# Fitting a nanobody to the helices of a YlxR domain

A helical surface that mixes nonpolar and charged side chains poses a chemical problem: a binder must cover the greasy patches without stripping nearby charges of water and leaving them unpaired. Here that surface belonged to a YlxR domain-containing protein from Mycobacteriales.

Target sequence: MIQRKPSAMAHGRPDIPCGPVRTCVGCRKRELAVELLRVVAESTGNGNYAVIVDTARGLPGRGAWLHPVPQCVQQAIRRRAFTRALRITGSPDISAVVEHIGGLDVPGPPSNRTGSKEHEHTVKSR

Starting nanobody: QVQLVESGGGLVQVGGSLRLSCVVSGSTFDILLLGWYRQAPGKRREMVADILFDGTTRYAGSVKGRFTISRDNAKKTSYLQMNNVKPEDTGVYYCRLASDGSYWGQGTQVTVSS

Predicted structure:
């Protein structure tokens, strides 16, 4: 007897795109939130912040949204869009976002990211 | 086809200096992060240093103040300047890039001798 596969698999899953719309902070295009990565700010002390990934979309506080692709991360960095969207100051550590997109499969360091010149040996290439 | 080619490894005396280079070829996308990891015999691969597209850096505590990472975005190259090396710095050093995924080089051996 041939068993028909009914379209019942679509019963609990809408075929029509719906749900909240958000703006990617990188490219500024509007997108269904399900297509975007949500990030939130976390204080790291001394007025510093890290941007952390909210994969479950359950972390409290103001969120920012972006396409999980390198181009949108770079545009958000260039525009300082994380600080604006998250209502924070300074230069937040965005390492967690980069590692999420890059798929790091080894343990990461426990250190904070530092920018620019300090009073120590810091070298920028250009 | 993305390839990462490390160079500059070898034998170095305790307290000496060595410079590692990593050239990325075949990449058609922007590189978010270039980094260096190392693995000593019998140990896990550990982060040494990395540098983001905007020039910001991170260092493992054991190398901070002794090692310096830099990048040349036009040449898609990262450098690790290793100064005042110690026996614990011995291991295989791997170049990494992060973009739409993680990519690794083949590794270059660094051996610190007394």
């Amino acid at each position: 007897m041939i068993q028909r596969k009914p379209s019942a698999m679509a019963h609990g899953r809408p075929d029509i795109p719906c749900g909240p719309v958000r703006t990617c902070v990188g490219c500024r295009k509007r997108e269904l939130a399900v297509e975007l990565l949500r990030v939130v700010a976390e204080s790291t002390g001394n007025g510093n912040y890290a941007v952390i990934v909210d994969t479950a979309r359950g972390l409290p506080g103001r969120g920012a949204w972006l396409h999980p692709v390198p181009q949108c991360v770079q545009q958000a960095i260039r525009r300082r869009a994380f600080t604006r969207a998250l209502r924070i100051t300074g230069s937040p550590d965005i390492s967690a976002v980069v590692e999420h997109i890059g798929g790091l499969d080894v343990p990461g360091p426990p250190s904070n990211r530092t920018g620019s010149k300090e009073h120590e040996h810091t070298v920028k290439s250009r | 086809q993305v390839q990462l080619v490390e160079s500059g490894g070898g034998l170095v005396q305790v307290g000496g200096s060595l410079r590692l280079s990593c050239v990325v070829s075949g990449s058609t996308f922007d590189i978010l992060l270039l980094g260096w990891y190392r693995q000593a015999p019998g140990k896990r691969r550990e982060m040494v240093a990395d540098i983001l597209f905007d020039g910001t850096t991170r260092y493992a505590g054991s190398v901070k103040g002794r090692f310096t990472i830099s990048r040349d975005n036009a040449k898609k190259t990262s450098y690790l300047q290793m100064n005042n090396v110690k026996p614990e710095d011995t291991g295989v050093y791997y170049c990494r890039l992060a973009s739409d995924g993680s990519y690794w080089g083949q590794g270059t051996q660094v051996t610190v001798s007394s």

All structures and binding outcomes here were predicted by computer rather than measured. Residues are numbered sequentially along each chain, not by an antibody scheme.

At the start, the binder's Leu32, Leu33 and Leu52 gathered around target Val98, while its Arg58 and Arg96 formed salt bridges with target Glu99. Each design was made from, and compared with, the best one so far, called the template.

## 1. F53Q, D100V and S102Y

With F53Q, D100V and S102Y, predicted affinity decreased sharply. In the template, binder Phe53 lay against target Gln74 and Arg78, and binder Ser102 hydrogen-bonded to the backbone of target Gly102. The new design could not be placed reliably. Losing one ring or crowding that backbone with another may have been responsible.

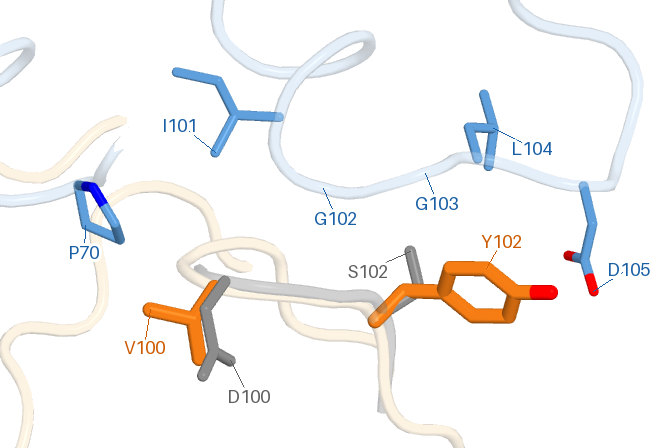
S102Y and D100V overlaid on the template's pose, with old side chains gray, new ones orange, and target residues including Pro70 and Gly102 blue. Each close-up shows one of several predicted models, with close polar atoms joined by dashes; only those that persist from model to model count as bonds in the text.

## 2. L52S, R58G and S102E

L52S, R58G and S102E were expected to reduce affinity greatly, and no convincing complex emerged. Binder Leu52 had covered target Ile94 and Val98, and binder Arg58 had paired with target Glu99. The mutations removed nonpolar surface and a positive charge while adding an acid, plausibly a poor match for this site.

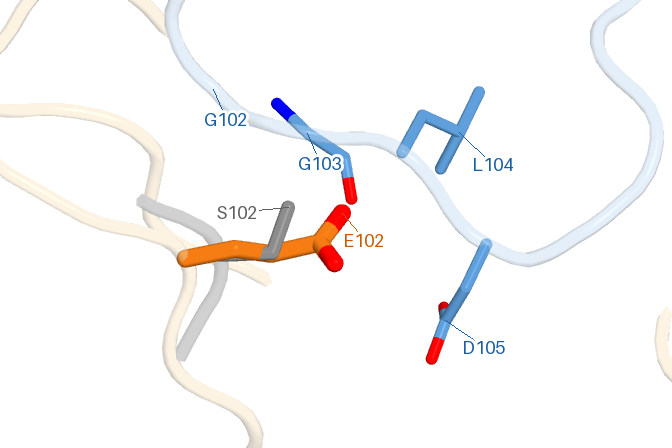
S102E overlaid on the template's pose, near target Gly102 and Asp105.

## 3. D54T, T56H and S102T

The modelled interaction got stronger with D54T, T56H and S102T, and this design became the template. Binder Thr54 still touched target Ile77, His56 gained contact with target Asp93, and Thr102 kept the hydrogen bonds to target Gly102. As the pose shifted, binder Phe53 left target Arg78 and gained the nonpolar Val73 and Ile94, although binder Leu32 lost Val73. Better seating of the ring may have helped, but no single mutation could be credited.

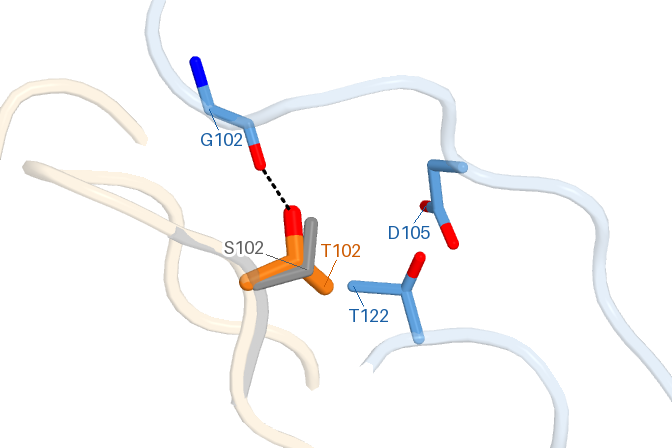
S102T near target Gly102 and Asp105, with the old binder overlaid on the new pose.

## 4. F53K and Y103I

The pair F53K and Y103I was predicted to be very harmful, leaving no trustworthy pose. Binder Phe53 had rested on target Val73, Gln74, Ile77 and Ile94, whereas binder Tyr103 had no consistent partner. Putting a charge into that largely nonpolar patch was the likelier cause.

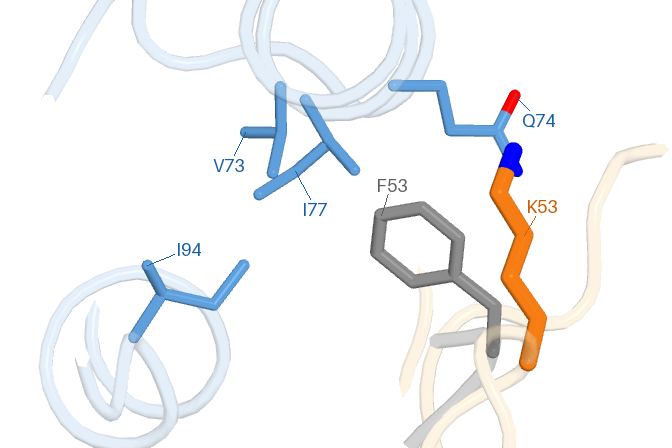
F53K overlaid on the template's pose, among target Val73, Gln74, Ile77 and Ile94.

## 5. R96A, T102Q and Y103L

The design carrying R96A, T102Q and Y103L was expected to be a much weaker binder, and its placement was uncertain. Alanine could not replace the salt bridge from binder Arg96 to target Glu99, and glutamine may have been too long to sit where binder Thr102 met target Gly102.

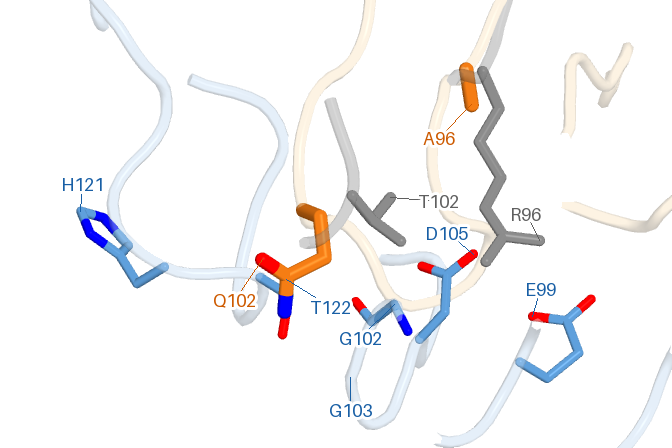
T102Q and R96A overlaid on the template's pose, near target Glu99 and Gly102.

## 6. T102I

On its own, T102I made the modelled interaction far weaker, with no dependable pose. Binder Thr102 had hydrogen-bonded to the backbone of target Gly102. Isoleucine branches like threonine but is larger and lacks the hydroxyl, suggesting that this close approach needed a small hydrogen-bonding side chain.

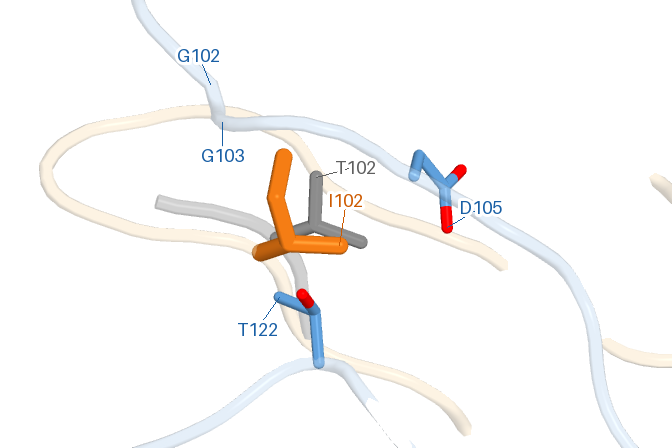
T102I overlaid on the template's pose, beside target Gly102, Gly103 and Asp105.

## 7. S99G, D100G and G101L

Together, S99G, D100G and G101L decreased predicted affinity steeply and left the binding geometry unresolved. Binder Asp100 had leaned on target Pro70, while its two neighbours only grazed the target. Because glycine permits unusual backbone angles, relocating the glycines may have disturbed the shape of CDR3.

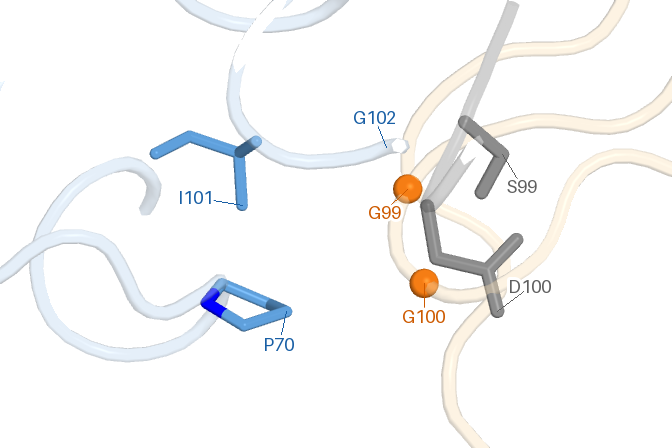
D100G and S99G with target Pro70, Ile101 and Gly102.

## 8. R96K

R96K was expected to reduce affinity severely, and the model found no reliable pose. Lysine kept the positive charge with which binder Arg96 had engaged target Glu99, so charge alone appeared insufficient. Arginine's longer reach and its flat group of hydrogen-bond donors probably mattered.

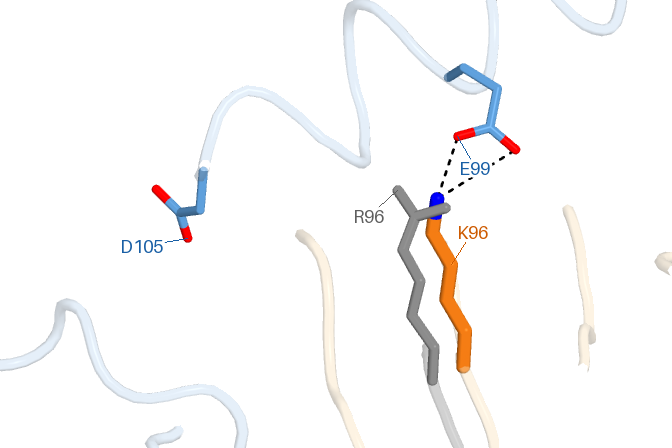
R96K with target Glu99 and Asp105.

## 9. F53L, R96K and A98R

Combining F53L, R96K and A98R was predicted to be highly harmful, and no credible complex resulted. Leucine offered less surface than binder Phe53 to the patch around target Ile77, and arginine added bulk and charge near target Val98. Neither could be judged separately, since R96K had been damaging by itself.

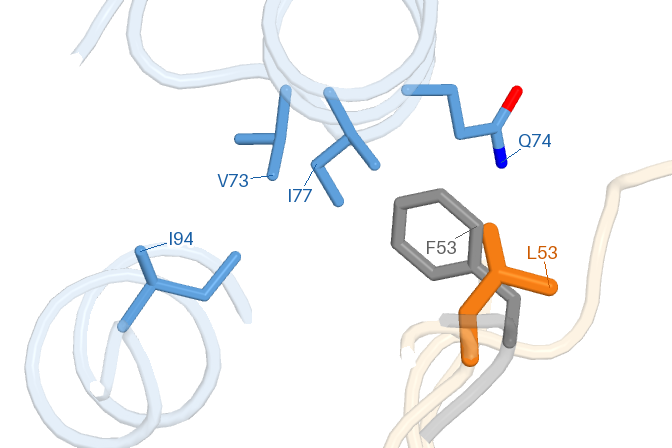
F53L with target Val73, Gln74, Ile77 and Ile94.

## 10. L52Y, H56K and R96F

After L52Y, H56K and R96F, the modelled interaction got much weaker and the pose became doubtful. Binder Lys56 might in principle have paired with target Asp93, but Phe96 could form no salt bridge with target Glu99. Tyrosine may also have overfilled the space binder Leu52 occupied against target Ile94, Ser95 and Val98.

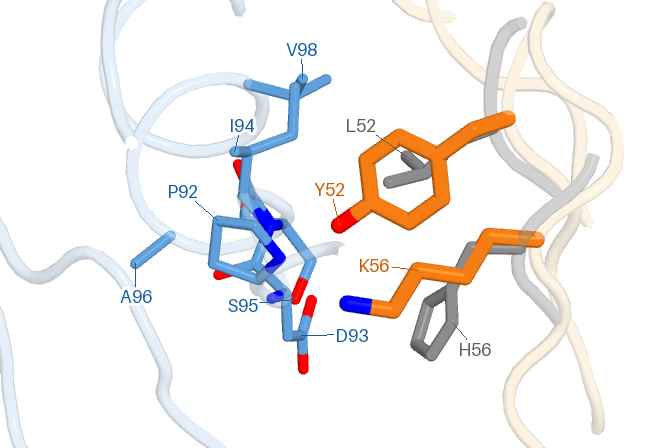
L52Y and H56K overlaid on the template's pose, near target Asp93, Ile94 and Val98.

## 11. A98I

A98I was expected to enhance affinity and was carried into the template. Binder Ala98 had scarcely reached target Val98, whereas isoleucine packed against Val98, Glu99 and Gly102. The pose adjusted, bringing binder Leu32 onto target Ile101 and taking binder His56 off target Asp93. The larger nonpolar side chain probably filled a gap over the helix.

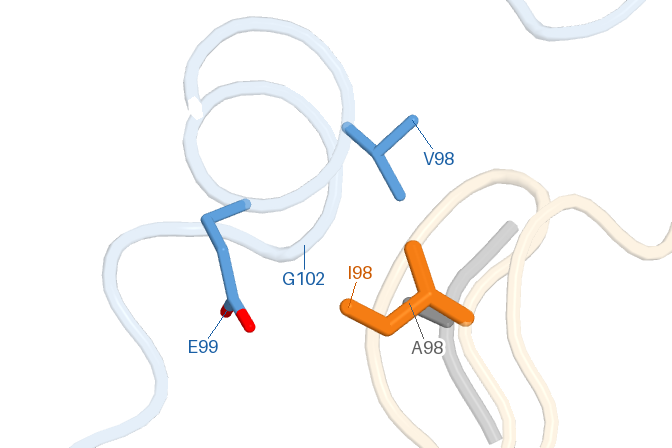
A98I with target Val98, Glu99 and Gly102.

## 12. I98N

I98N decreased predicted affinity drastically, leaving no well-defined complex. Asparagine is close to isoleucine in size, but its amide needs hydrogen-bond partners. The surface that binder Ile98 had covered, across target Val98, Glu99 and Gly102, presumably offered too little to repay burying it.

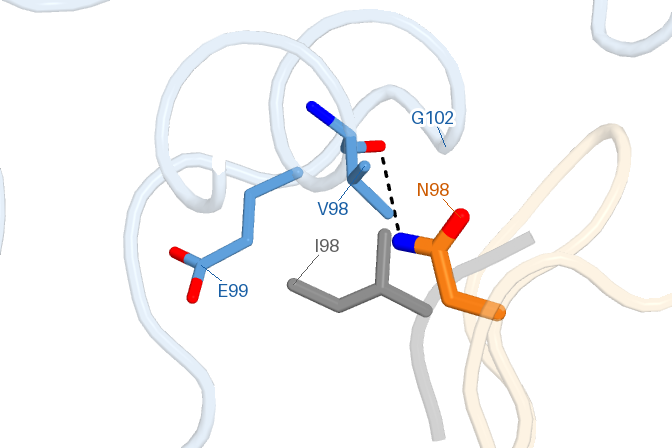
I98N with target Val98, Glu99 and Gly102.

## 13. G101P

With G101P, the design was expected to be a far weaker binder. Binder Gly101 had brushed target Ile101 and Gly102; proline brushed Asp105 instead. The shifted pose gained contacts, including a hydrogen bond from the backbone of binder Ile31 to target Gln74, but binder Leu52, Thr54 and Ile98 lost target Ser95, Ile77 and Glu99, respectively. Proline's rigid backbone may have pulled the binder out of register.

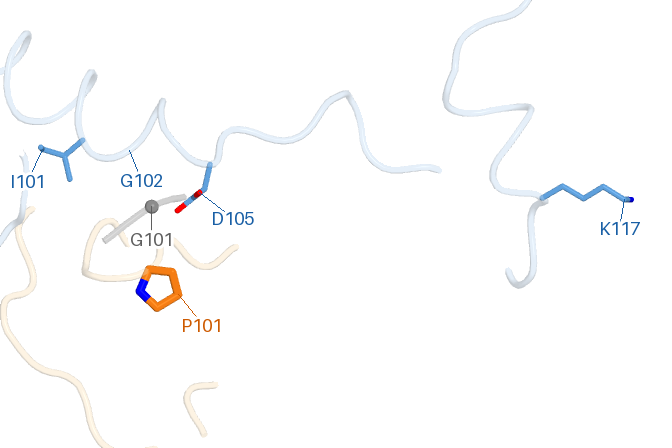
G101P with target Ile101, Gly102 and Asp105.

## 14. F29Q, L32F and R96Y

F29Q, L32F and R96Y were predicted to be strongly harmful, and the binder's position was unclear. Binder Phe29 had no stable contact to lose. However, a ring may have been too bulky where binder Leu32 nestled among target Pro70, Gln74, Val98 and Ile101, and Tyr96 gave up the salt bridge to target Glu99.

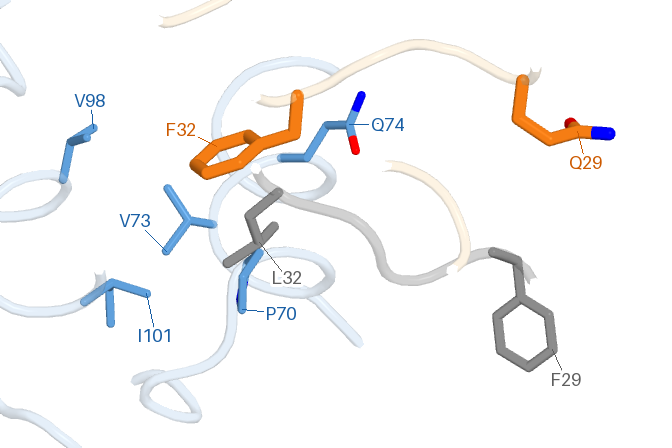
L32F and F29Q with target Pro70, Gln74, Val98 and Ile101.

## 15. I98L, D100S and T102S

The set I98L, D100S and T102S made the modelled interaction much weaker, with no reliable placement. Serine at binder position 102 had bonded to target Gly102 in the starting design, and binder Asp100 now made only glancing contact. Suspicion therefore fell on leucine's different branching against target Val98, though this was not isolated.

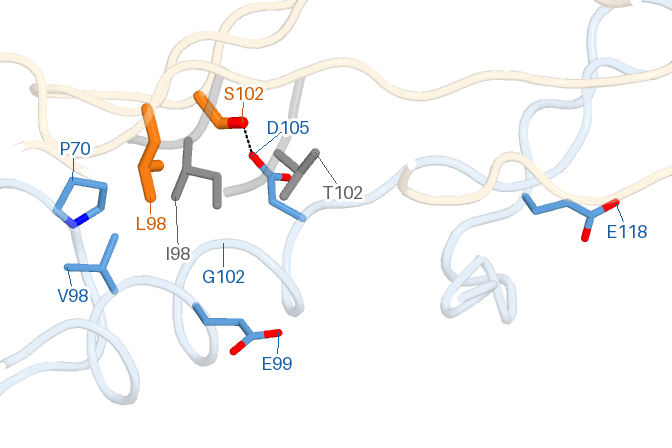
I98L and T102S with target Val98, Glu99 and Gly102.

## 16. L33I

L33I was expected to reduce affinity, though less severely than the preceding mutations. Binder Ile33 still touched target Val98, as leucine had, but the pose moved and binder Leu52 lost its own contact with that valine. Branching nearer the backbone apparently disturbed their shared packing.

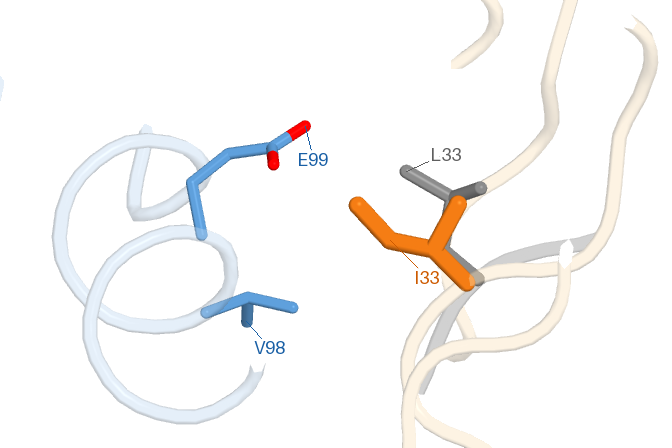
L33I with target Val98 and Glu99.

## 17. L32I

Predicted affinity decreased greatly with L32I, and no convincing pose remained. Binder Leu32 had spanned target Pro70 and Gln74 on one helix and Val98 and Ile101 on another. Since isoleucine has the same size and similar greasiness, the loss pointed to side-chain shape.

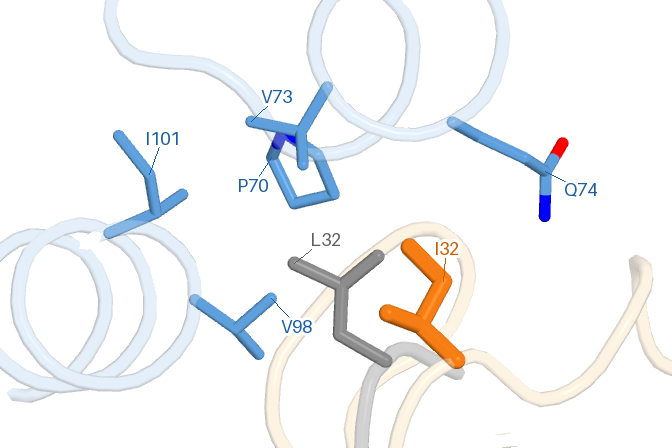
L32I with target Pro70, Val73, Gln74, Val98 and Ile101.

## 18. L32M, T54L and I98P

L32M, T54L and I98P were expected to give a much weaker binder, which could not be positioned with confidence. All three altered packing residues, including binder Thr54 beside target Ile77. Proline probably could not cover target Val98 as binder Ile98 had, and methionine may have fitted poorly between the helices.

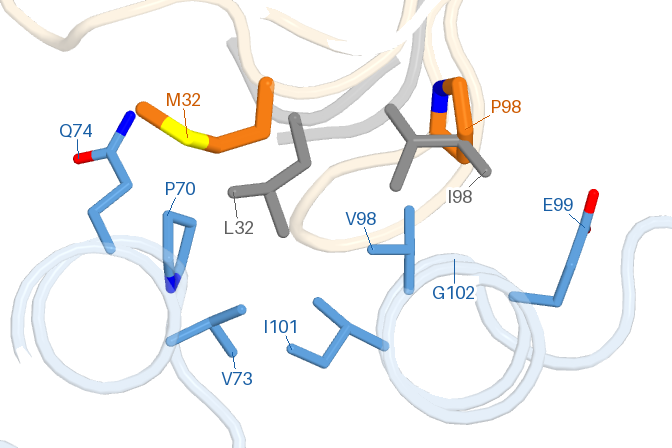
L32M and I98P overlaid on the template's pose, near target Pro70, Gln74 and Val98.

## 19. F29P and D30G

Predicted affinity increased with F29P and D30G, and both were kept. Unlike Phe29, binder Pro29 packed against target Pro70, as did binder Asp100 in the shifted pose. Binder Gly30, like the aspartate before it, only skimmed the target. Rigid proline beside flexible glycine may have reshaped CDR1 favorably, but their contributions were not separated.

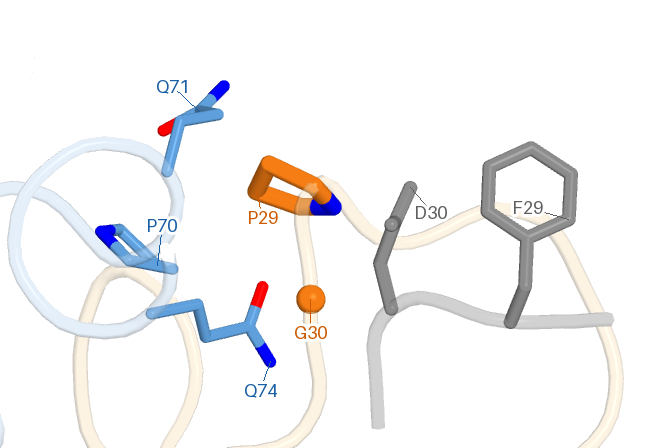
D30G and F29P with target Pro70, Gln71 and Gln74.

## What this target wants from a binder

Design 19 was the best overall and was expected to be a far stronger binder than the start. It carried F29P, D30G, D54T, T56H, A98I and S102T, and its interface was predicted with confidence.

Final sequence: QVQLVESGGGLVQVGGSLRLSCVVSGSTPGILLLGWYRQAPGKRREMVADILFTGHTRYAGSVKGRFTISRDNAKKTSYLQMNNVKPEDTGVYYCRLISDGTYWGQGTQVTVSS

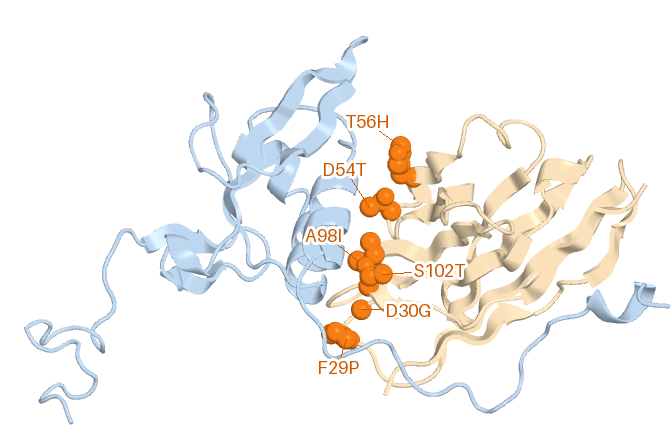
The final complex, with the target pale blue, the binder pale orange and side chains that differ from the start as orange spheres.

The predictions favored a closely fitted nonpolar core: binder Leu32 between the helices, Leu33 and Ile98 on target Val98, Leu52 on target Ile94, and Phe53 over target Val73 and Ile77. Single mutations supported the choices at 32, 33 and 98. Those at 52 and 53, like binder Pro29, Gly30, Thr54 and His56 around the rim, rested on combined changes.

Beside that core, the predictions favored binder Arg96 and, less certainly, Arg58 paired with target Glu99, plus a small hydroxyl side chain at binder position 102 against the backbone of target Gly102. They argued against lysine at binder position 96, a polar amide at 98, proline at 101, a larger nonpolar group at 102, and even isoleucine for leucine at 32 or 33.